The target is a sugar 3,4-ketoisomerase QdtA cupin domain-containing protein.

Target sequence: MASLVHIPGAVFEDERGLLTFFNTFDMSAVKRLYQIAPANTQIIRAWQGHQIEQKWFYCIQGSFLIQTVAIDDFDAPSPKAEIQKHQLSEKEPKVMHLPGGHASGIQATAPNSVLLVFSDVTLDESKADDYRFQVNYWKTEWMVSSQ

Starting minibinder: SDLSFEEMMRIFQEQEDALMARLNELIAQGPGNQAQRQEVFQQMIDVYAAMSRYVEEERERRAAQ

Folding the sequences together gives this model.
């Protein structure tokens, strides 16, 4: 089982500003790309899981809280499973690789946030490997955005 | 540039849309074009950074008024 990995961006600064690049992000396995631009920070997209599909998340604008759970049994996951929390921000560039065998939940934590999602399967393949769980299946705290 | 804020934001949006479409086109062509995918991804990062700086400069200009 492949581990969750963060791929850091390299940053270079000169008189024009900051340049960010990802020389170690291998995109050769990617078969699908989409983006998520939530209407506001109160929207929580949780939980979606895949046994086979891998995803790479990149916050190209704003910031996101992404929470993940490794799934032992997709038909009846342990509700006591450990939750991992990941913060993605345009100010700390990284690509988060989520292997198969996980569920994920996504919340923008700043207005006007855009998340790029790369996947190694086609949309049809993804639909055949799509598992959904109620937002409260794993007890966790999401960002309070009304501030 | 003498373009309005709305015109500049429209130009950024057009660039973002074109790059997203180009990257999806490269993905649809199948594996073996990783260098081209990486180049377009870099261009997307650069456009978002340019837009973010433009918006921040406009906020500073308005705050100084």
């Amino acid at each position: 089982m492949a581990s969750l990995v963060h791929i850091p961006g390299a940053v270079f600064e000169d008189e024009r500003g900051l340049l960010t690049f990802f020389n170690t992000f291998d995109m050769s396995a990617v078969k699908r790309l989409y983006q998520i631009a939530p209407a506001n920070t109160q929207i929580i997209r949780a939980w979606q899981g895949h046994q086979i599909e891998q995803k790479w998340f990149y916050c190209i604008q704003g910031s996101f809280l992404i929470q993940t759970v490794a799934i032992d049994d997709f038909d009846a996951p342990s509700p006591k499973a450990e939750i991992q929390k990941h913060q993605l921000s345009e100010k700390e560039p990284k690509v988060m690789h989520l292997p198969g065998g996980h569920a994920s939940g996504i919340q923008a934590t700043a207005p006007n946030s855009v998340l790029l999602v790369f996947s190694d399967v086609t949309l049809d393949e993804s639909k055949a490997d799509d598992y959904r769980f109620q937002v409260n299946y794993w007890k966790t705290e999401w960002m309070v955005s009304s501030q | 540039s003498d373009l309005s804020f709305e015109e500049m934001m429209r130009i950024f949006q057009e660039q973002e849309d074109a790059l997203m479409a180009r990257l999806n086109e490269l993905i649809a062509q199948g594996p073996g074009n990783q260098a081209q995918r990486q180049e377009v991804f870099q261009q997307m990062i650069d456009v978002y950074a340019a837009m973010s700086r433009y918006v921040e400069e406009e906020r500073e200009r308005r705050a100084a008024q």

Every structure and binding outcome we discuss is a computed prediction, not a measurement.

## Variant 1: F41→Y

We begin on the binder's second helix, where F41 nestles among the target's F22, F25, M27, Y58, L116 and F118. With F41→Y, predicted binding comes out far weaker than for the starting design, our incumbent. No reliable bound arrangement emerges. Tyrosine adds only a hydroxyl, but burying it in such greasy surroundings is probably costly.

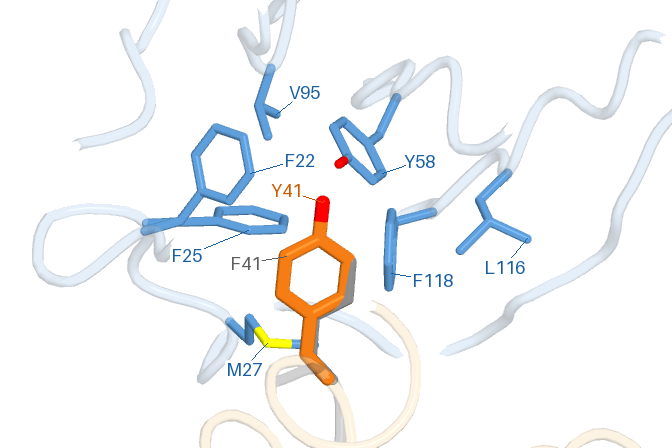
F41→Y overlaid on the incumbent's pose near target F22, Y58 and F118, with the old side chain gray, the new one orange and target residues blue. Throughout, dashed lines are the polar contacts of just the one model drawn; the text follows the consensus of the predictions, so the two can differ.

## Variant 2: L23→V, Q34→K, Q38→I

On the first helix, L23 touches target L33. On the second, Q34 hydrogen-bonds to the target backbone at F25, M27 and S28, and Q38 does so at F22. With all three mutated, the binder is predicted to badly underperform the incumbent. It cannot be placed with confidence. Lost hydrogen bonds may contribute, but we cannot single out one mutation.

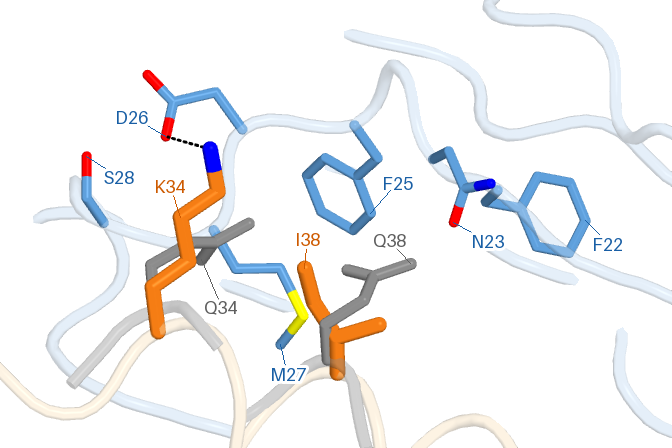
Q34→K and Q38→I beside target F22, F25, M27 and S28.

## Variant 3: Q42→D

The binder's Q42 hydrogen-bonds to the backbone of target T20 and rests against F21. Predicted affinity after Q42→D is sharply reduced, and the binding mode is uncertain. Aspartate is shorter, charged and lacks the amide's hydrogen-bond donor, so it probably cannot engage that strand in the same way.

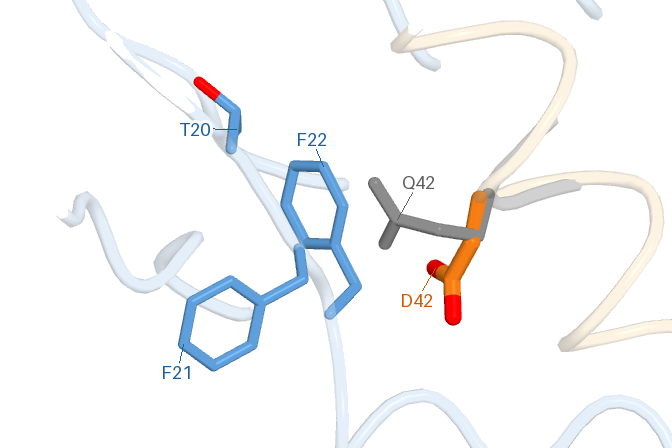
Q42→D overlaid on the incumbent's pose, with target T20, F21 and F22.

## Variant 4: R37→A

Also on the second helix, R37 lies against target M27 and hydrogen-bonds to the backbone of M27 and V30. With R37→A, modelled binding comes out far weaker than for the incumbent. There is no dependable complex to inspect, but a methyl group cannot make arginine's hydrogen bonds, which likely explains the loss.

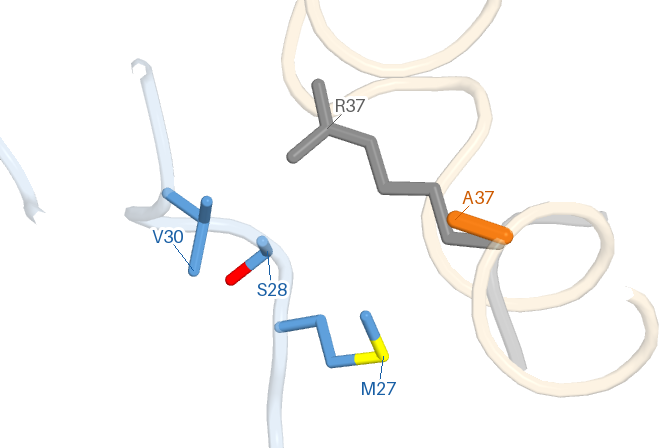
R37→A overlaid on the incumbent's pose, with target M27, S28 and V30.

## Variant 5: R37→I

Now the same arginine, with its bonds to target M27 and V30, becomes isoleucine. The binder is predicted to fall far short of the incumbent, again without a settled placement. Since neither a small nor a larger nonpolar residue serves, arginine's reach and polar tip seem to be what matters.

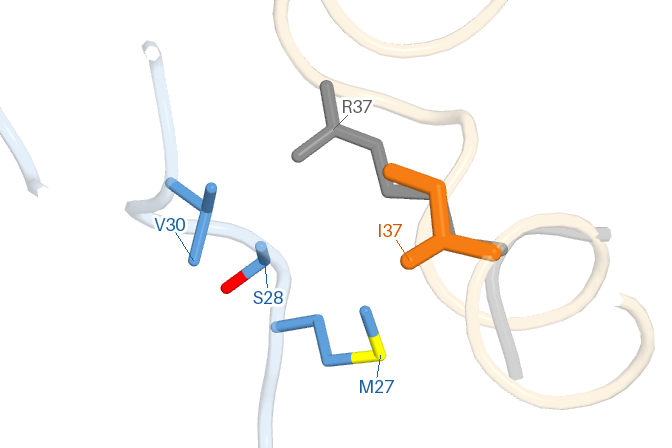
R37→I overlaid on the incumbent's pose, with target M27, S28 and V30.

## Variant 6: I27→V

On the first helix, I27 sits against target V30, K31 and L33. Computed affinity after I27→V is greatly reduced, and the binder's position is unresolved. Valine is just one carbon smaller, suggesting that this patch needs isoleucine's full length for snug packing.

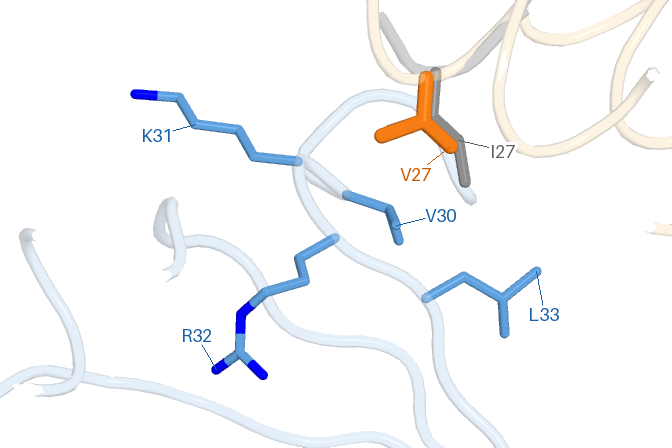
I27→V overlaid on the incumbent's pose, with target V30, K31, R32 and L33.

## Variant 7: N24→L, F41→Y, Q42→M

The binder's N24 only grazes target L33, while F41 fills the aromatic patch and Q42 bonds to the backbone of target T20. With these mutations together, predicted binding comes out far weaker than for the incumbent. No trustworthy pose appears. F41→Y was damaging alone and could suffice here, so we learn little about its companions.

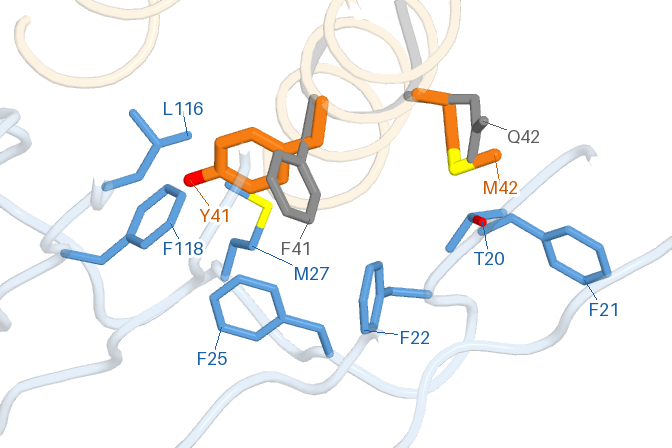
F41→Y and Q42→M overlaid on the incumbent's pose, with target T20, F21, F22 and F118.

## Variant 8: Q34→M

The binder's Q34 touches target D26 and M27 and bonds to that loop's backbone at F25, M27 and S28. With methionine there, the binder is predicted to underperform the incumbent. M34 still touches target M27 and S28, but the hydrogen bonds disappear, as does the one from binder Q38 to target F22. Packing alone apparently cannot replace the amide.

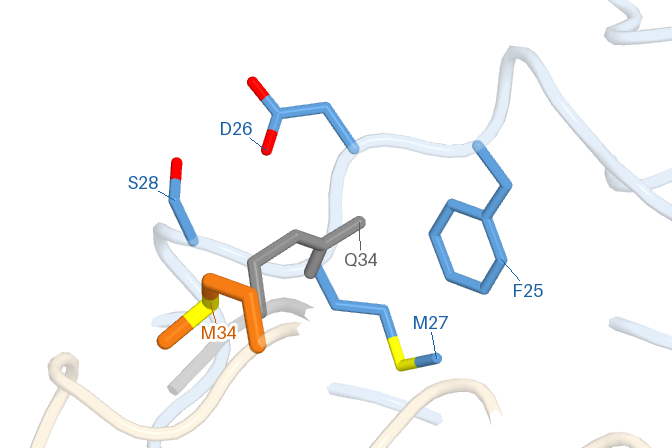
Q34→M beside target F25, D26, M27 and S28.

## Variant 9: M20→Y

On the first helix, M20 lies along the target strand at L33, Y34 and Q35. Expected affinity after M20→Y is much reduced, with no clear bound geometry. A flexible methionine may follow this surface in a way that a rigid ring cannot.

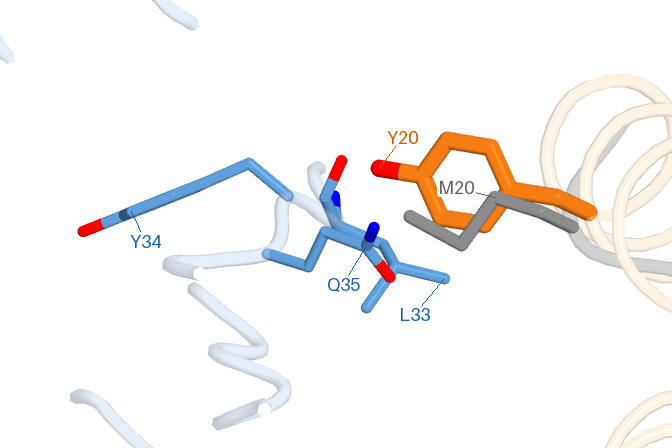
M20→Y overlaid on the incumbent's pose, with target L33, Y34 and Q35.

## Variant 10: Y48→I

On the second helix, Y48 covers target I60 and Q61. With Y48→I, computed binding comes out weaker than for the incumbent, which is still the starting design. Isoleucine keeps the contact with I60 but loses Q61, presumably because it spans less surface than the ring.

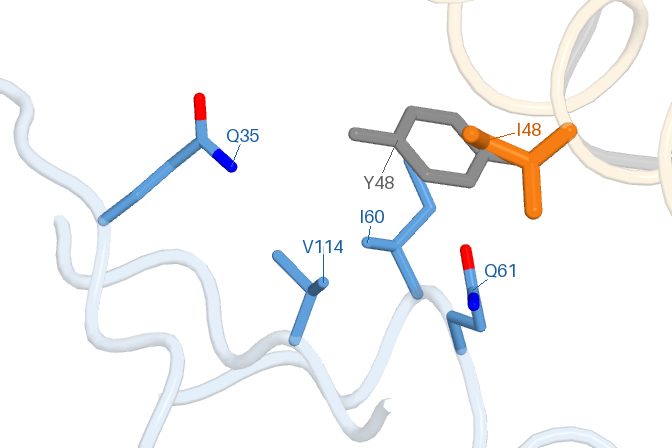
Y48→I beside target Q35, I60, Q61 and V114.

## Variant 11: E60→A

The binder's E60, near the end of the second helix, has no persistent contact with the target. With E60→A, the binder is predicted to outperform the incumbent, and we carry the mutation forward. Alanine makes no lasting contact either, and binder Q42 stops touching target F21. The contacts do not explain this gain.

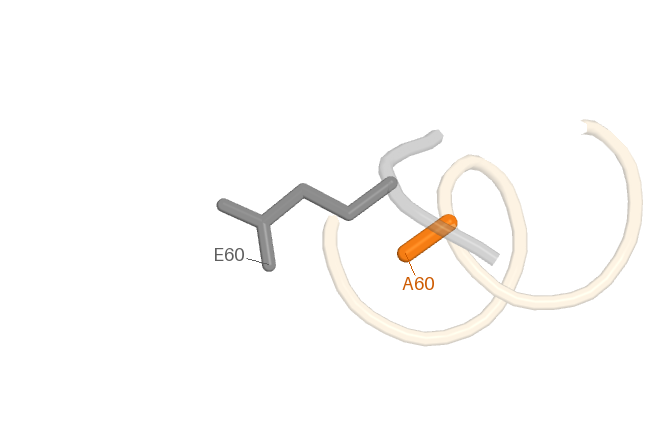
E60→A, with no target residue close enough to draw.

## Variant 12: M20→W

We return to the binder's M20, against target L33, Y34 and Q35. Predicted affinity after M20→W is sharply reduced. Tryptophan touches the same residues, but binder M44 loses its contact with target L116. The bulky ring may disturb neighbouring packing, and poor accommodation of a ring would fit the tyrosine result too.

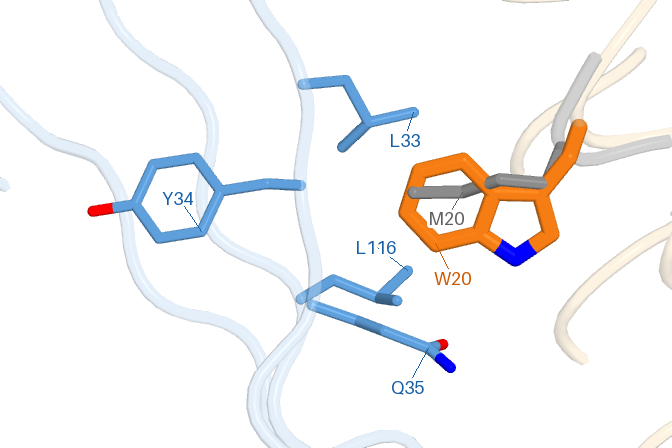
M20→W beside target L33, Y34, Q35 and L116.

## Variant 13: Q34→M

In the incumbent carrying A60, Q34 hydrogen-bonds to the backbone of target S28. With Q34→M in this background, modelled binding comes out far weaker. Methionine rests against target D26, M27 and S28 without that bond. Both backgrounds thus suggest that this loop prefers a polar partner.

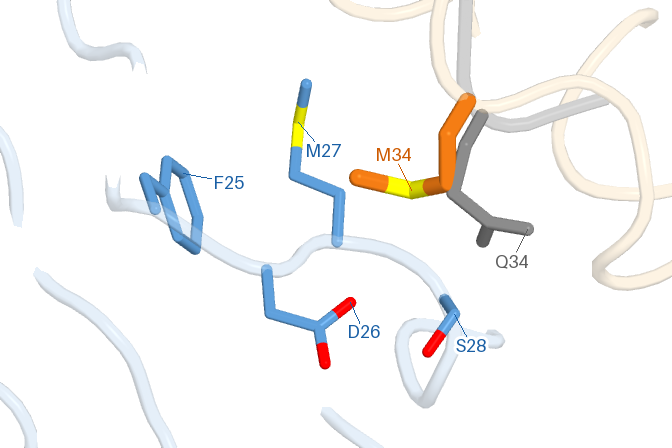
Q34→M with target F25, D26, M27 and S28.

## Variant 14: Q34→E, R37→I, I45→M

The binder's Q34 bonds to the target backbone at S28, and R37 at M27 and V30, while I45 touches target F22 and Y58. The triple mutant is predicted to perform far below the incumbent, with no convincing placement. R37→I was already costly alone, so we cannot judge the other mutations separately.

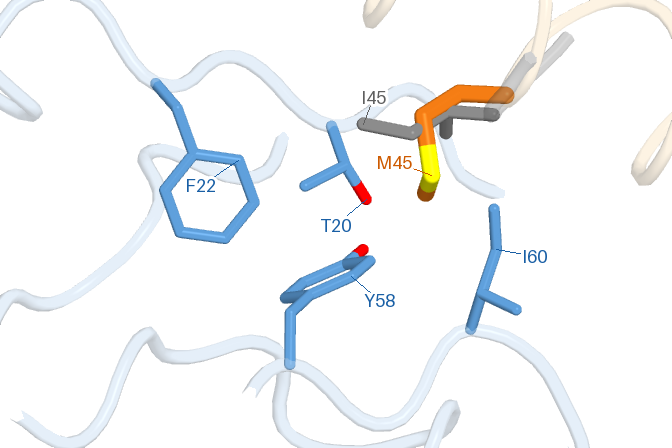
I45→M overlaid on the incumbent's pose, with target T20, F22, Y58 and I60.

## Variant 15: R37→F, Q38→P, Y48→V

Here the binder gives up R37, which holds the target loop, Q38, which bonds to target F22 and touches M27, and Y48, which now meets target I60, Q61 and V114. Computed affinity after these mutations is greatly reduced, and the complex is uncertain. Lost hydrogen bonds, a helix strained by proline and valine's smaller surface could all contribute.

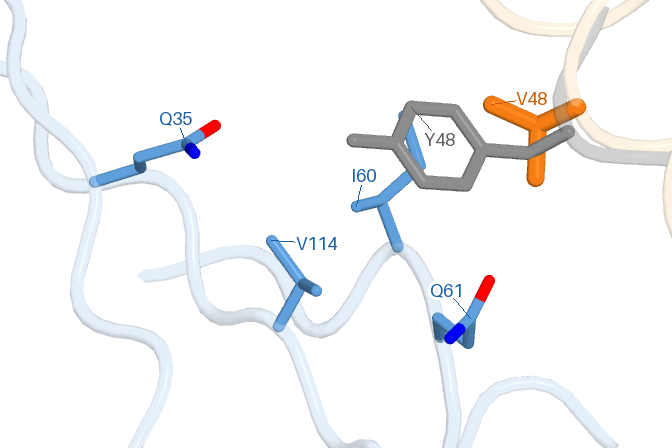
Y48→V overlaid on the incumbent's pose, with target I60, Q61 and V114.

## Variant 16: S52→R

One helical turn beyond Y48, the binder's S52 just brushes target E90. With S52→R, predicted binding comes out stronger, and this variant becomes the incumbent. Arginine lies against E90, forms a salt bridge with it and hydrogen-bonds to the backbone of target I60. Binder Q42 also regains its contact with target F21. Length and positive charge probably let arginine engage partners that serine can hardly reach.

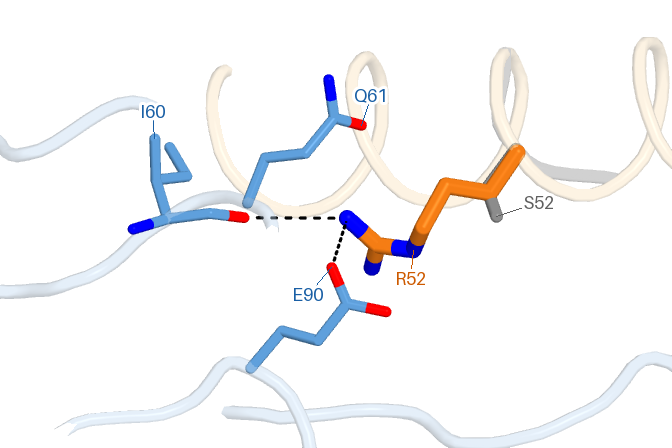
S52→R beside target I60, Q61 and E90.

## Variant 17: L23→E

Back on the first helix, L23 makes a hydrophobic contact with target L33. With L23→E, the binder is expected to underperform the incumbent by a wide margin. No reliable pose results. Pressing a carboxylate against leucine would likely strip away its water without offering a polar partner.

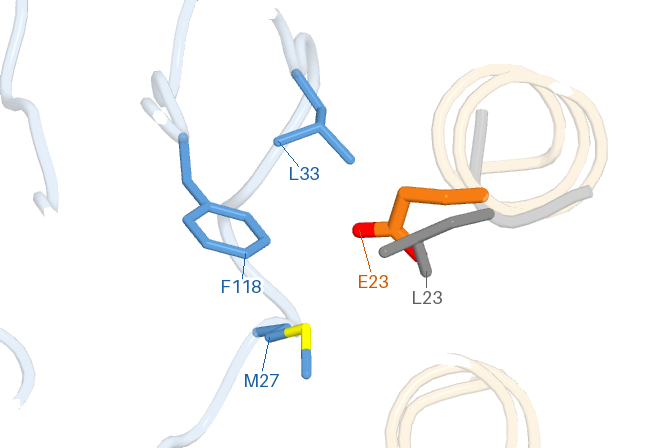
L23→E overlaid on the incumbent's pose, with target M27, L33 and F118.

## Variant 18: R52→Y

The binder's R52 pairs with target E90 and bonds to the backbone of I60. Modelled affinity after R52→Y is much reduced. Tyrosine only skims E90, and both the salt bridge and the hydrogen bond vanish. So arginine's advantage seems to come from its charge and donor groups more than from bulk.

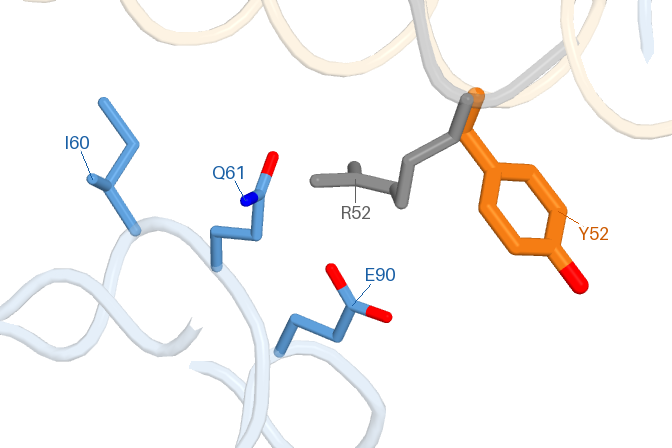
R52→Y beside target I60, Q61 and E90.

## Variant 19: L23→M, M51→E, E56→A

The binder's L23 touches target L33. On the second helix, M51 grazes target Q61, and E56 has no consistent contact. With all three mutations, predicted binding comes out stronger than for the incumbent, and we keep them. M23 still meets L33, E51 still only grazes Q61, and A56 has no lasting partner. Meanwhile, binder I27 loses target L33, and binder F41 loses target L116. These contacts offer no clear explanation, and no single mutation can take the credit.

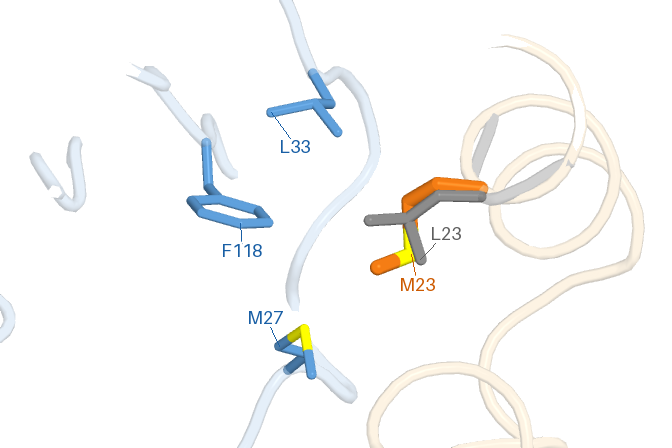
L23→M beside target M27, L33 and F118.

## What the predictions favor

The best design of the series combines L23→M, M51→E, S52→R, E56→A and E60→A. It has a confidently modelled interface and is predicted to bind far better than the start.

Its sequence: SDLSFEEMMRIFQEQEDALMARMNELIAQGPGNQAQRQEVFQQMIDVYAAERRYVAEERARRAAQ

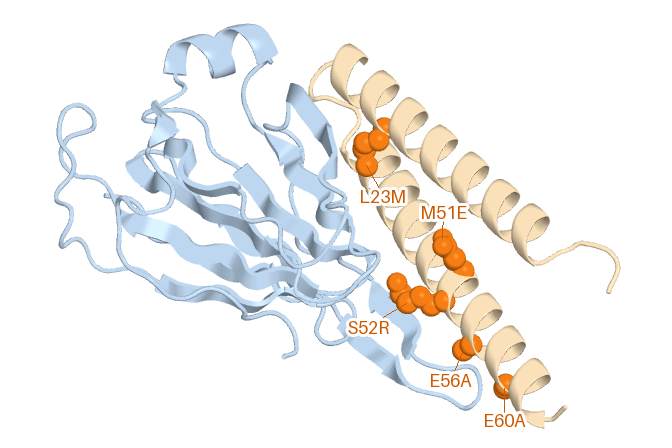
The final complex, with the target pale blue, the binder pale orange and side chains that differ from the start as orange spheres.

So what does this target want? At the centre, the predictions favor closely fitted hydrophobic side chains. Phenylalanine at binder position 41 sits in the target's aromatic patch, accompanied by I45 against target F22 and Y58 and by M44 against target L116. On the first helix, they favor methionine at 20, leucine or methionine at 23 and isoleucine at 27, along the target stretch from V30 to Y34.

Around that core, they favor polar side chains that reach the target's backbone: glutamine at binder positions 34 and 42, and arginine at 37. Binder Q38 makes a similar bond, though it is never changed alone. Farther along the helix, they favor tyrosine at 48 over target I60 and Q61, and arginine at 52 to pair with target E90.

They argue against an added hydroxyl at binder position 41, bulky rings at 20, acidic residues at 23 or 42, smaller side chains at 27 or 48, and giving up the hydrogen bonds made from 34, 37 or 52.